# Designing a minibinder for an ArnR1-like winged helix domain

How does a small protein hold on to a surface that is part oily and part polar? This site, on an ArnR1-like winged helix-turn-helix domain-containing protein from a Candidatus Bathyarchaeota archaeon, mixes leucines and aromatic rings with charged side chains and a glycine-containing loop. A binder has to cover the oily parts without stranding polar groups away from water.

The target sequence is: MKLDFPSGRRGSLVITVTILRAARKGMLKTHLISSVSLSCEQFNRYLGFLKAKGFVEGYGRLYKTTEKGLELISEFESSPLTRSVLTT

Our starting binder, 93 residues long, is: MSDLLREIEDAVAQLVEAIRNGEDTSAGRRRLPRLRREYADEHAGGDDGDPIRPALDLFEFFFDQDDDDDDLLYALLLFLQAAIKRQLARAEQ

In silico complex, binder last:
């Protein structure tokens, strides 16, 4: 049996912005995982990408959204179609 | 340099039209990652002030995660298209 999310499955854009929003003030990895309801393997792909591109960085045991990451959220929210995806 | 960016604009426009018309997108889904790699090779040392490279990297990552979500793909393609048009308009000033 294939595991599916409910109808209206979240896209990668929603997942990405959720992580960036959750980490704005710094957050433990385990708390970020629970924010997005992903497997550890899937979450590590998102976190690895976000760190590699400078949208998130580590501060001790916490992960915190960088200024570049905050600008990315703002760009997605200012574009009509990506904003629409984020509000559903 | 200008030719590659126009090829990318063309590939994006073709994908947008295919989605609007309910047509097959597989050719464009193969073409755009190849063009992204060519763009990255030509601009490997040019991260400063280049709005296109980060947009293409985001698109490729999101495409790898949810390649069967046409609504998300469409939104990301229009986001990328707008970035390309802004860059081309700057070159024409």
């Amino acid at each position: 049996m294939k595991l599916d999310f409910p109808s209206g499955r979240r896209g990668s854009l929603v997942i990405t912005v959720t992580i960036l929003r959750a980490a704005r003030k710094g957050m433990l990895k385990t708390h970020l995982i629970s924010s997005v309801s992903l497997s550890c393997e899937q979450f590590n792909r998102y976190l690895g990408f976000l760190k590699a591109k400078g949208f998130v960085e580590g501060y001790g045991r916490l992960y915190k959204t960088t200024e570049k990451g905050l600008e990315l959220i703002s760009e997605f929210e200012s574009s009509p179609l990506t904003r629409s995806v984020l509000t559903t | 340099m200008s030719d590659l960016l126009r090829e990318i604009e063309d590939a994006v426009a073709q994908l947008v039209e295919a989605i609007r018309n309910g047509e097959d997108t597989s050719a464009g889904r193969r073409r755009l990652p190849r063009l992204r790699r060519e763009y990255a090779d030509e601009h490997a040392g040019g991260d400063d002030g280049d709005p296109i490279r980060p947009a293409l990297d985001l698109f490729e990552f999101f495409f790898d995660q949810d390649d069967d979500d046409d609504d998300l793909l469409y939104a990301l393609l229009l986001f990328l298209q707008a970035a390309i048009k802004r860059q081309l308009a700057r070159a024409e000033q």

All the complexes here are computer models, so every gain or loss in binding is a prediction and none is a measurement.

At the start, the binder's third helix lays L58, F61 and F62 against the target's hydrophobic surface, while its D57 pairs with target K53. A binder loop reaches target R9, G11 and S12, and the fourth helix meets the stretch from target E75 to T82. We compare each mutant with the parent, meaning the best design so far.

1. We begin with D66M, and predicted affinity falls sharply. In the parent, this loop aspartate forms a salt bridge with target R9, lies against G11 and S12, and hydrogen-bonds to the S12 backbone. The mutant has no reliable binding pose. Methionine offers neither the charge nor a strong hydrogen-bond acceptor, which probably explains the loss.

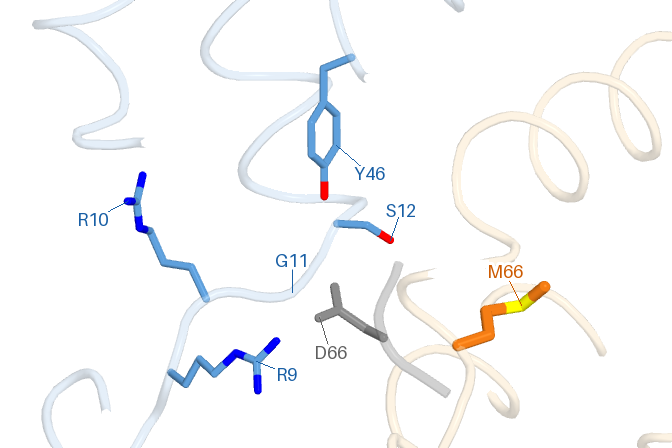
D66M, overlaid on the earlier design's pose near target R9, G11 and S12, with the old side chain gray, the new one orange and target residues blue. These views use one predicted model apiece and draw its polar contacts as dashes; the text follows the consensus of the predictions, so the two can differ.

2. With F62M, predicted affinity falls. The binder's F62, on the third helix, rests against target S12, L13, T16 and F76, and with methionine there the complex cannot be placed with confidence. Both side chains are hydrophobic, so the inference is that this spot favors the broad, rigid shape of a ring.

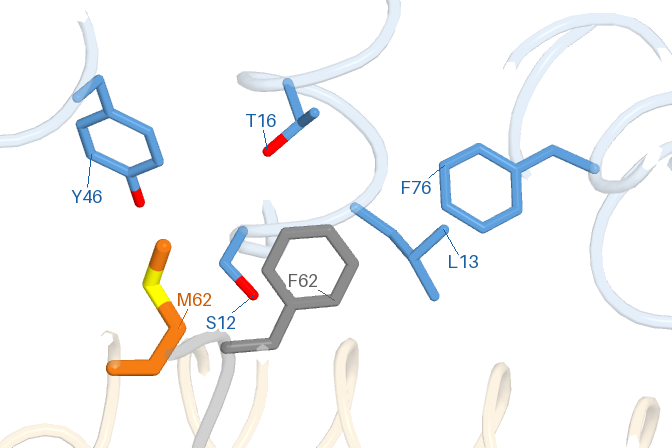
F62M beside target S12, L13, T16 and F76.

3. Next is A55L, and predicted affinity rises. The alanine, also on the third helix, has no lasting contact, and the leucine only grazes target L72. But the binder shifts: its L58 gains target F76 and its F79 gains target S79, while its Y74 and A75 leave target L81. The benefit may come more from this reseating than from the leucine's own contact. This mutant becomes the parent.

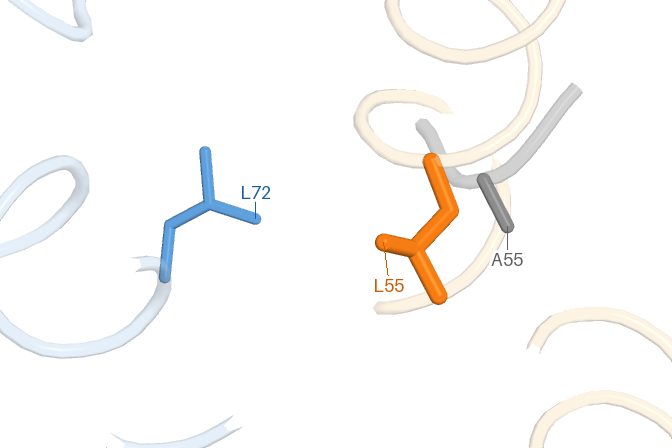
A55L next to target L72.

4. For L58Y+F62L+D68P, predicted affinity drops steeply. The parent's L58 nestles against target F49, L72 and F76, its F62 covers target S12, L13 and T16, and its loop residue D68 has no regular partner. No dependable pose emerges. Tyrosine may crowd the first site, leucine may underfill the second, and proline may constrain the loop, but we cannot separate these effects.

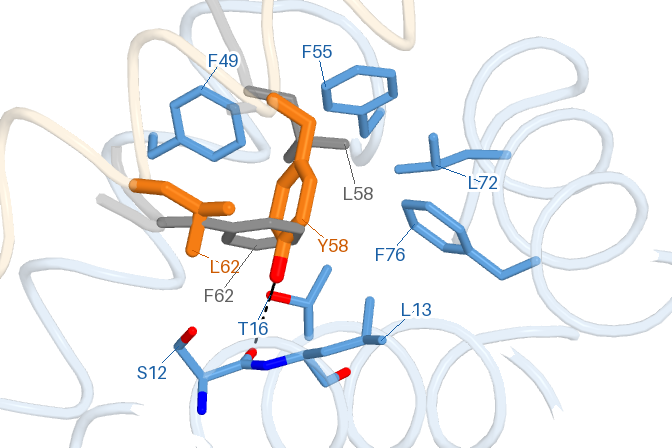
L58Y and F62L among target L13, T16, F49, L72 and F76.

5. F61M+Q65R+D68Y brings a large fall in predicted affinity. On the third helix, the parent's F61 sits against target R45, Y46 and F49, while Q65 in the loop touches target S12 and D68 is free. The mutant's placement is uncertain. Losing a ring from among aromatic neighbors is a plausible cause, though either loop swap could contribute.

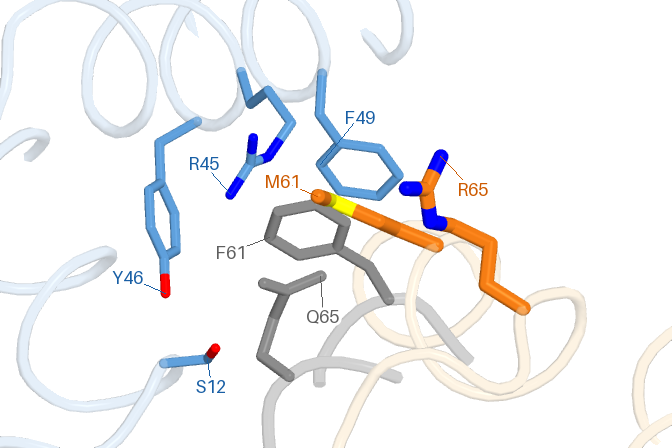
F61M and Q65R near target S12, R45, Y46 and F49.

6. We return to D66M, now on the parent carrying A55L, and predicted affinity falls. Here the aspartate hydrogen-bonds to target S12, including its backbone. Methionine still touches that serine but makes no such bonds. The binder's Q65 also loses S12, and its R36 comes near the like-charged target K53. In both backgrounds, the likely cost is giving up polar bonds at the target's loop.

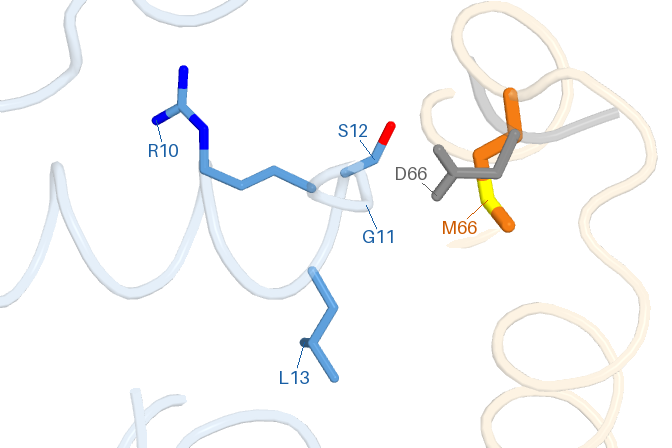
D66M beside target R10, G11, S12 and L13.

7. On F61L, predicted affinity plunges. The parent's ring contacts target R45, Y46 and F49, whereas the leucine mutant has no trustworthy pose. This single swap shows that hydrophobicity alone does not satisfy the model here. A flat aromatic face probably fits the two target rings and the arginine better than a branched chain does.

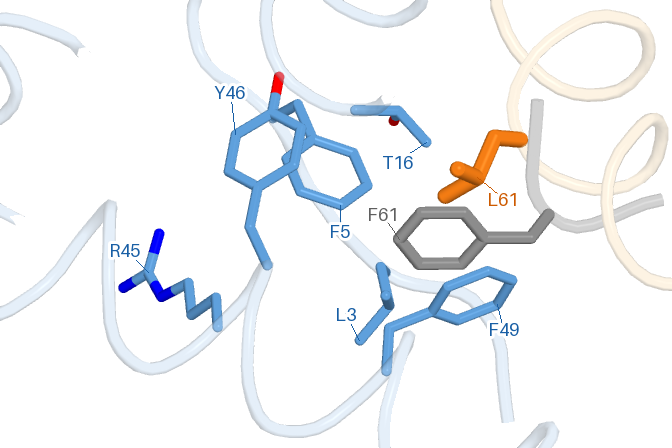
F61L with target R45, Y46 and F49.

8. With F61H, predicted affinity again falls a long way. Histidine keeps a flat ring in the position facing target R45, Y46 and F49, yet no convincing complex forms in the model. It is smaller and more polar than phenylalanine. Taken with leucine, this suggests that the site needs a ring that is both large and nonpolar.

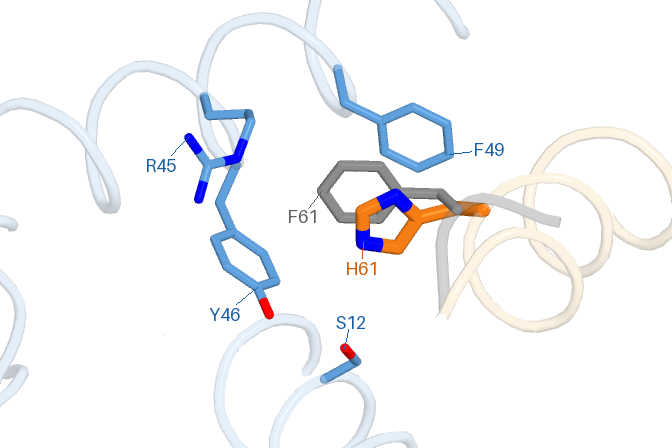
F61H with target R45, Y46 and F49.

9. The combination L58F+F59W+L72K lowers predicted affinity greatly. In the parent, L58 meets target F49, L72 and F76, and its neighbor F59 also meets F76. The binder's own L72, on the fourth helix, just brushes target S12 and L13. The mutant's pose is unresolved. The larger rings may overcrowd the interface, or lysine may be unwelcome at the start of the target's helix.

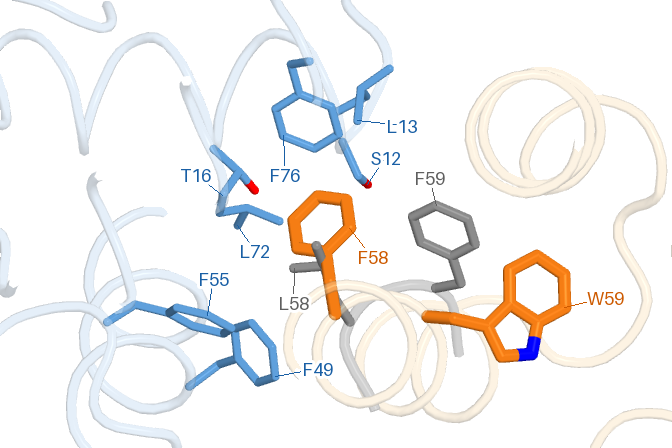
L58F and F59W near target F49, F55, L72 and F76.

10. D71R leaves predicted affinity essentially unchanged. Neither side chain at this fourth-helix position holds a contact with the target, although the binder's A75 picks up target L81. Reversing a charge seems to matter little where it has no partner, and we keep the parent.

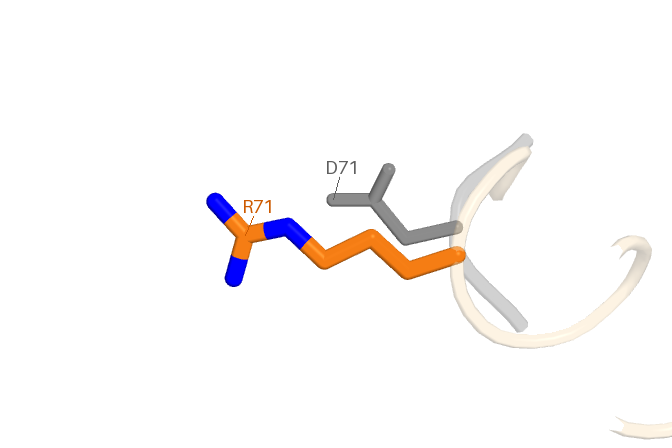
D71R, with no target residue close enough to be drawn.

11. With F62R+D67Y+F79S, predicted affinity falls heavily. The parent's F62 covers target S12, L13 and T16, its F79 spreads from the fourth helix over target E75, F76, S79 and T82, and its loop residue D67 has no stable contact. We get no reliable pose. Trading two interface rings for polar side chains probably removes much of the packing, though no single swap can be blamed.

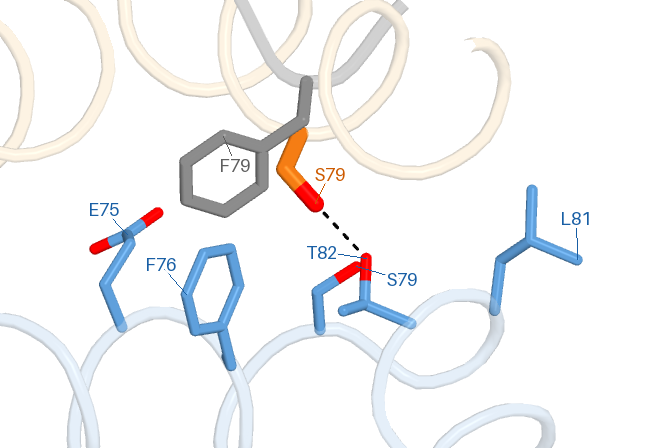
F79S facing target E75, F76, S79 and T82.

12. For Q65F+D66E+L72W, predicted affinity falls. The binder's residue 65 leaves target S12 to lie against R45 and Y46, and the tryptophan reaches target G11, V14 and V85. However, glutamate at 66 keeps none of the aspartate's bonds to target S12, and the binder's F62 loses target T16. The added nonpolar contact apparently fails to make up for these losses.

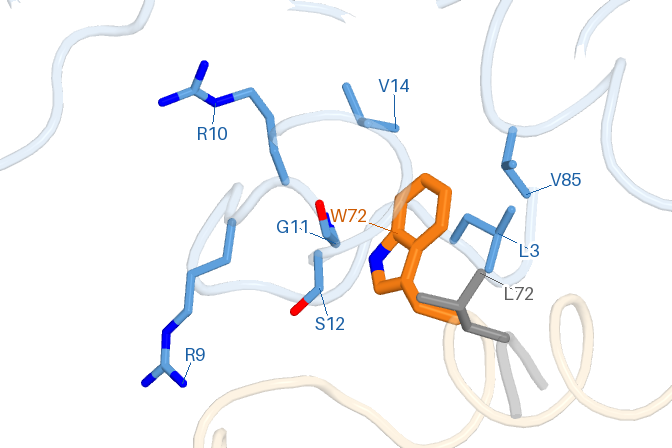
L72W near target G11, S12, V14 and V85.

13. After D68F, predicted affinity holds about level. The loop aspartate has no persistent contact, and the phenylalanine only skims target S12. A large hydrophobic group presumably earns little when it buries so little surface. The parent stays.

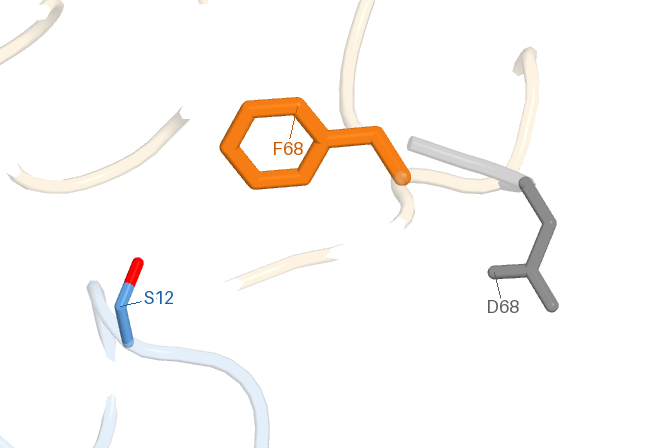
D68F near target S12, with the old binder overlaid on the new pose.

14. Now P54S+L72E+Q93A, and predicted affinity rises sharply. The binder's residue 54, on the third helix, moves from target K68 to F55, while the terminal residue 93 stays out of contact. At binder position 72, glutamate replaces leucine's faint touch with hydrogen bonds to the backbone of target G11, S12, L13 and V14, and it also lies against V85.

That backbone is where a target helix begins. The first turn of a helix has unpaired NH groups and a partial positive charge, so a carboxylate suits it in a way that leucine, lysine and tryptophan do not. This is an attractive explanation, but E72 is never tested alone, and other things move too. The binder's L55 gains target F76 and its D67 bonds to target Q42, while its Q65 loses target S12 and its D66 gives up its hydrogen bonds there. All three swaps go into the new parent.

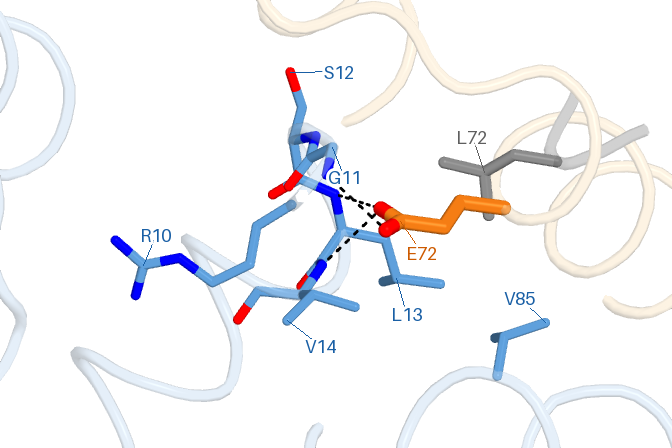
L72E beside target G11, S12, L13, V14 and V85.

15. L55P sends predicted affinity far down. The parent's leucine now rests on target F76, and proline makes no sustained contact. The binder's Y74 and A75 gain target L81, but its D67 loses target Q42, its A75 loses V85 and its L76 loses L13. Proline lacks a backbone NH, so it may disturb the third helix as well as remove a hydrophobic contact.

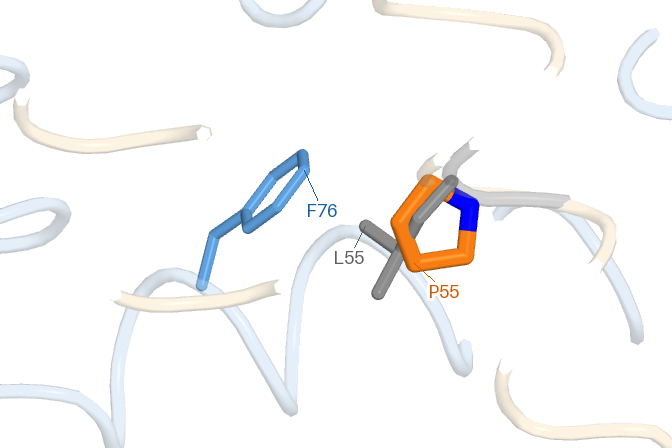
L55P next to target F76.

16. With D3E+F62N+D68I, predicted affinity falls steeply. Binder positions 3, on the first helix, and 68, in the loop, remain out of contact. Asparagine at 62 hydrogen-bonds to target S12 but gives up the ring's packing against S12, L13 and T16. The pose shifts, with the binder's L58 moving onto target L13 and T16, its L55 trading target F76 for L72, and its D57 losing the salt bridge to target K53. The missing ring is the likeliest cause, in line with F62M, although the swaps are not separated.

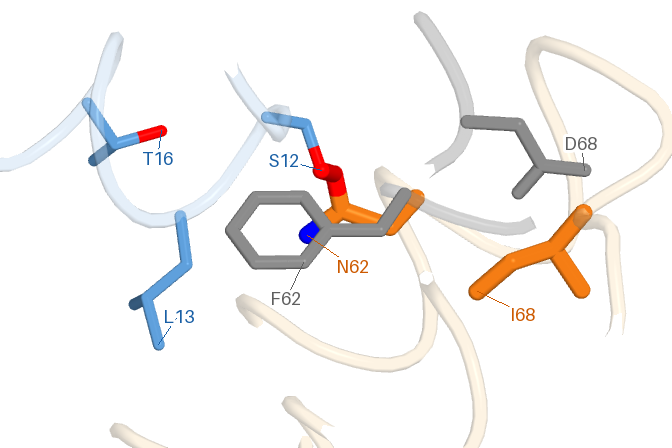
F62N and D68I near target S12, L13 and T16.

The best design overall is mutant 14, which carries P54S+A55L+L72E+Q93A. Its modeled interface is confident, and its predicted affinity is far above that of the starting binder.

Its sequence is: MSDLLREIEDAVAQLVEAIRNGEDTSAGRRRLPRLRREYADEHAGGDDGDPIRSLLDLFEFFFDQDDDDDDELYALLLFLQAAIKRQLARAEA

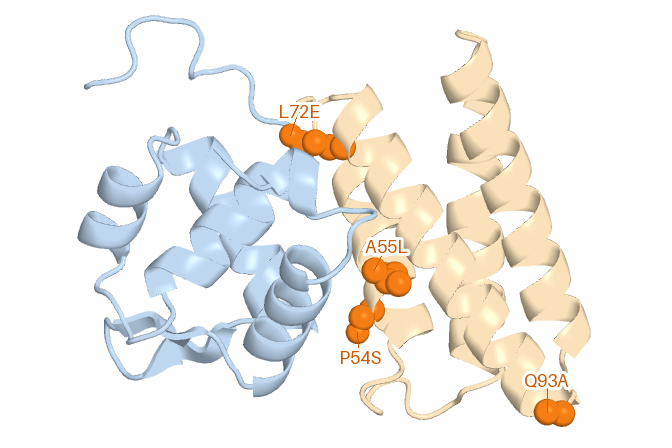
The final complex, with the target pale blue, the binder pale orange and side chains that differ from the start shown as orange spheres.

So what does this target want? The predictions favor a hydrophobic core on the binder's third helix, with phenylalanine at 61 against target R45, Y46 and F49, and phenylalanine at 62 against target S12, L13 and T16. Leucine at 55 is favored over alanine or proline. The binder's L58 and F79 complete the packing around target F76, though they are only ever swapped in combination.

Around that core, the predictions favor well-placed acids. In the best design, the binder's E72 caps the target backbone from G11 to V14, its D57 pairs with target K53, and its D67 bonds to target S12, Q42 and Y46. Aspartate at binder position 66 is preferred in the earlier parents, though its bonds are gone from the final model.

The predictions argue against shrinking the core rings or making them polar, against proline at 55, and against trading hydrogen bonds at the target's loop for nonpolar bulk. Binder positions 68 and 71 each tolerate a very different side chain, with no clear predicted gain.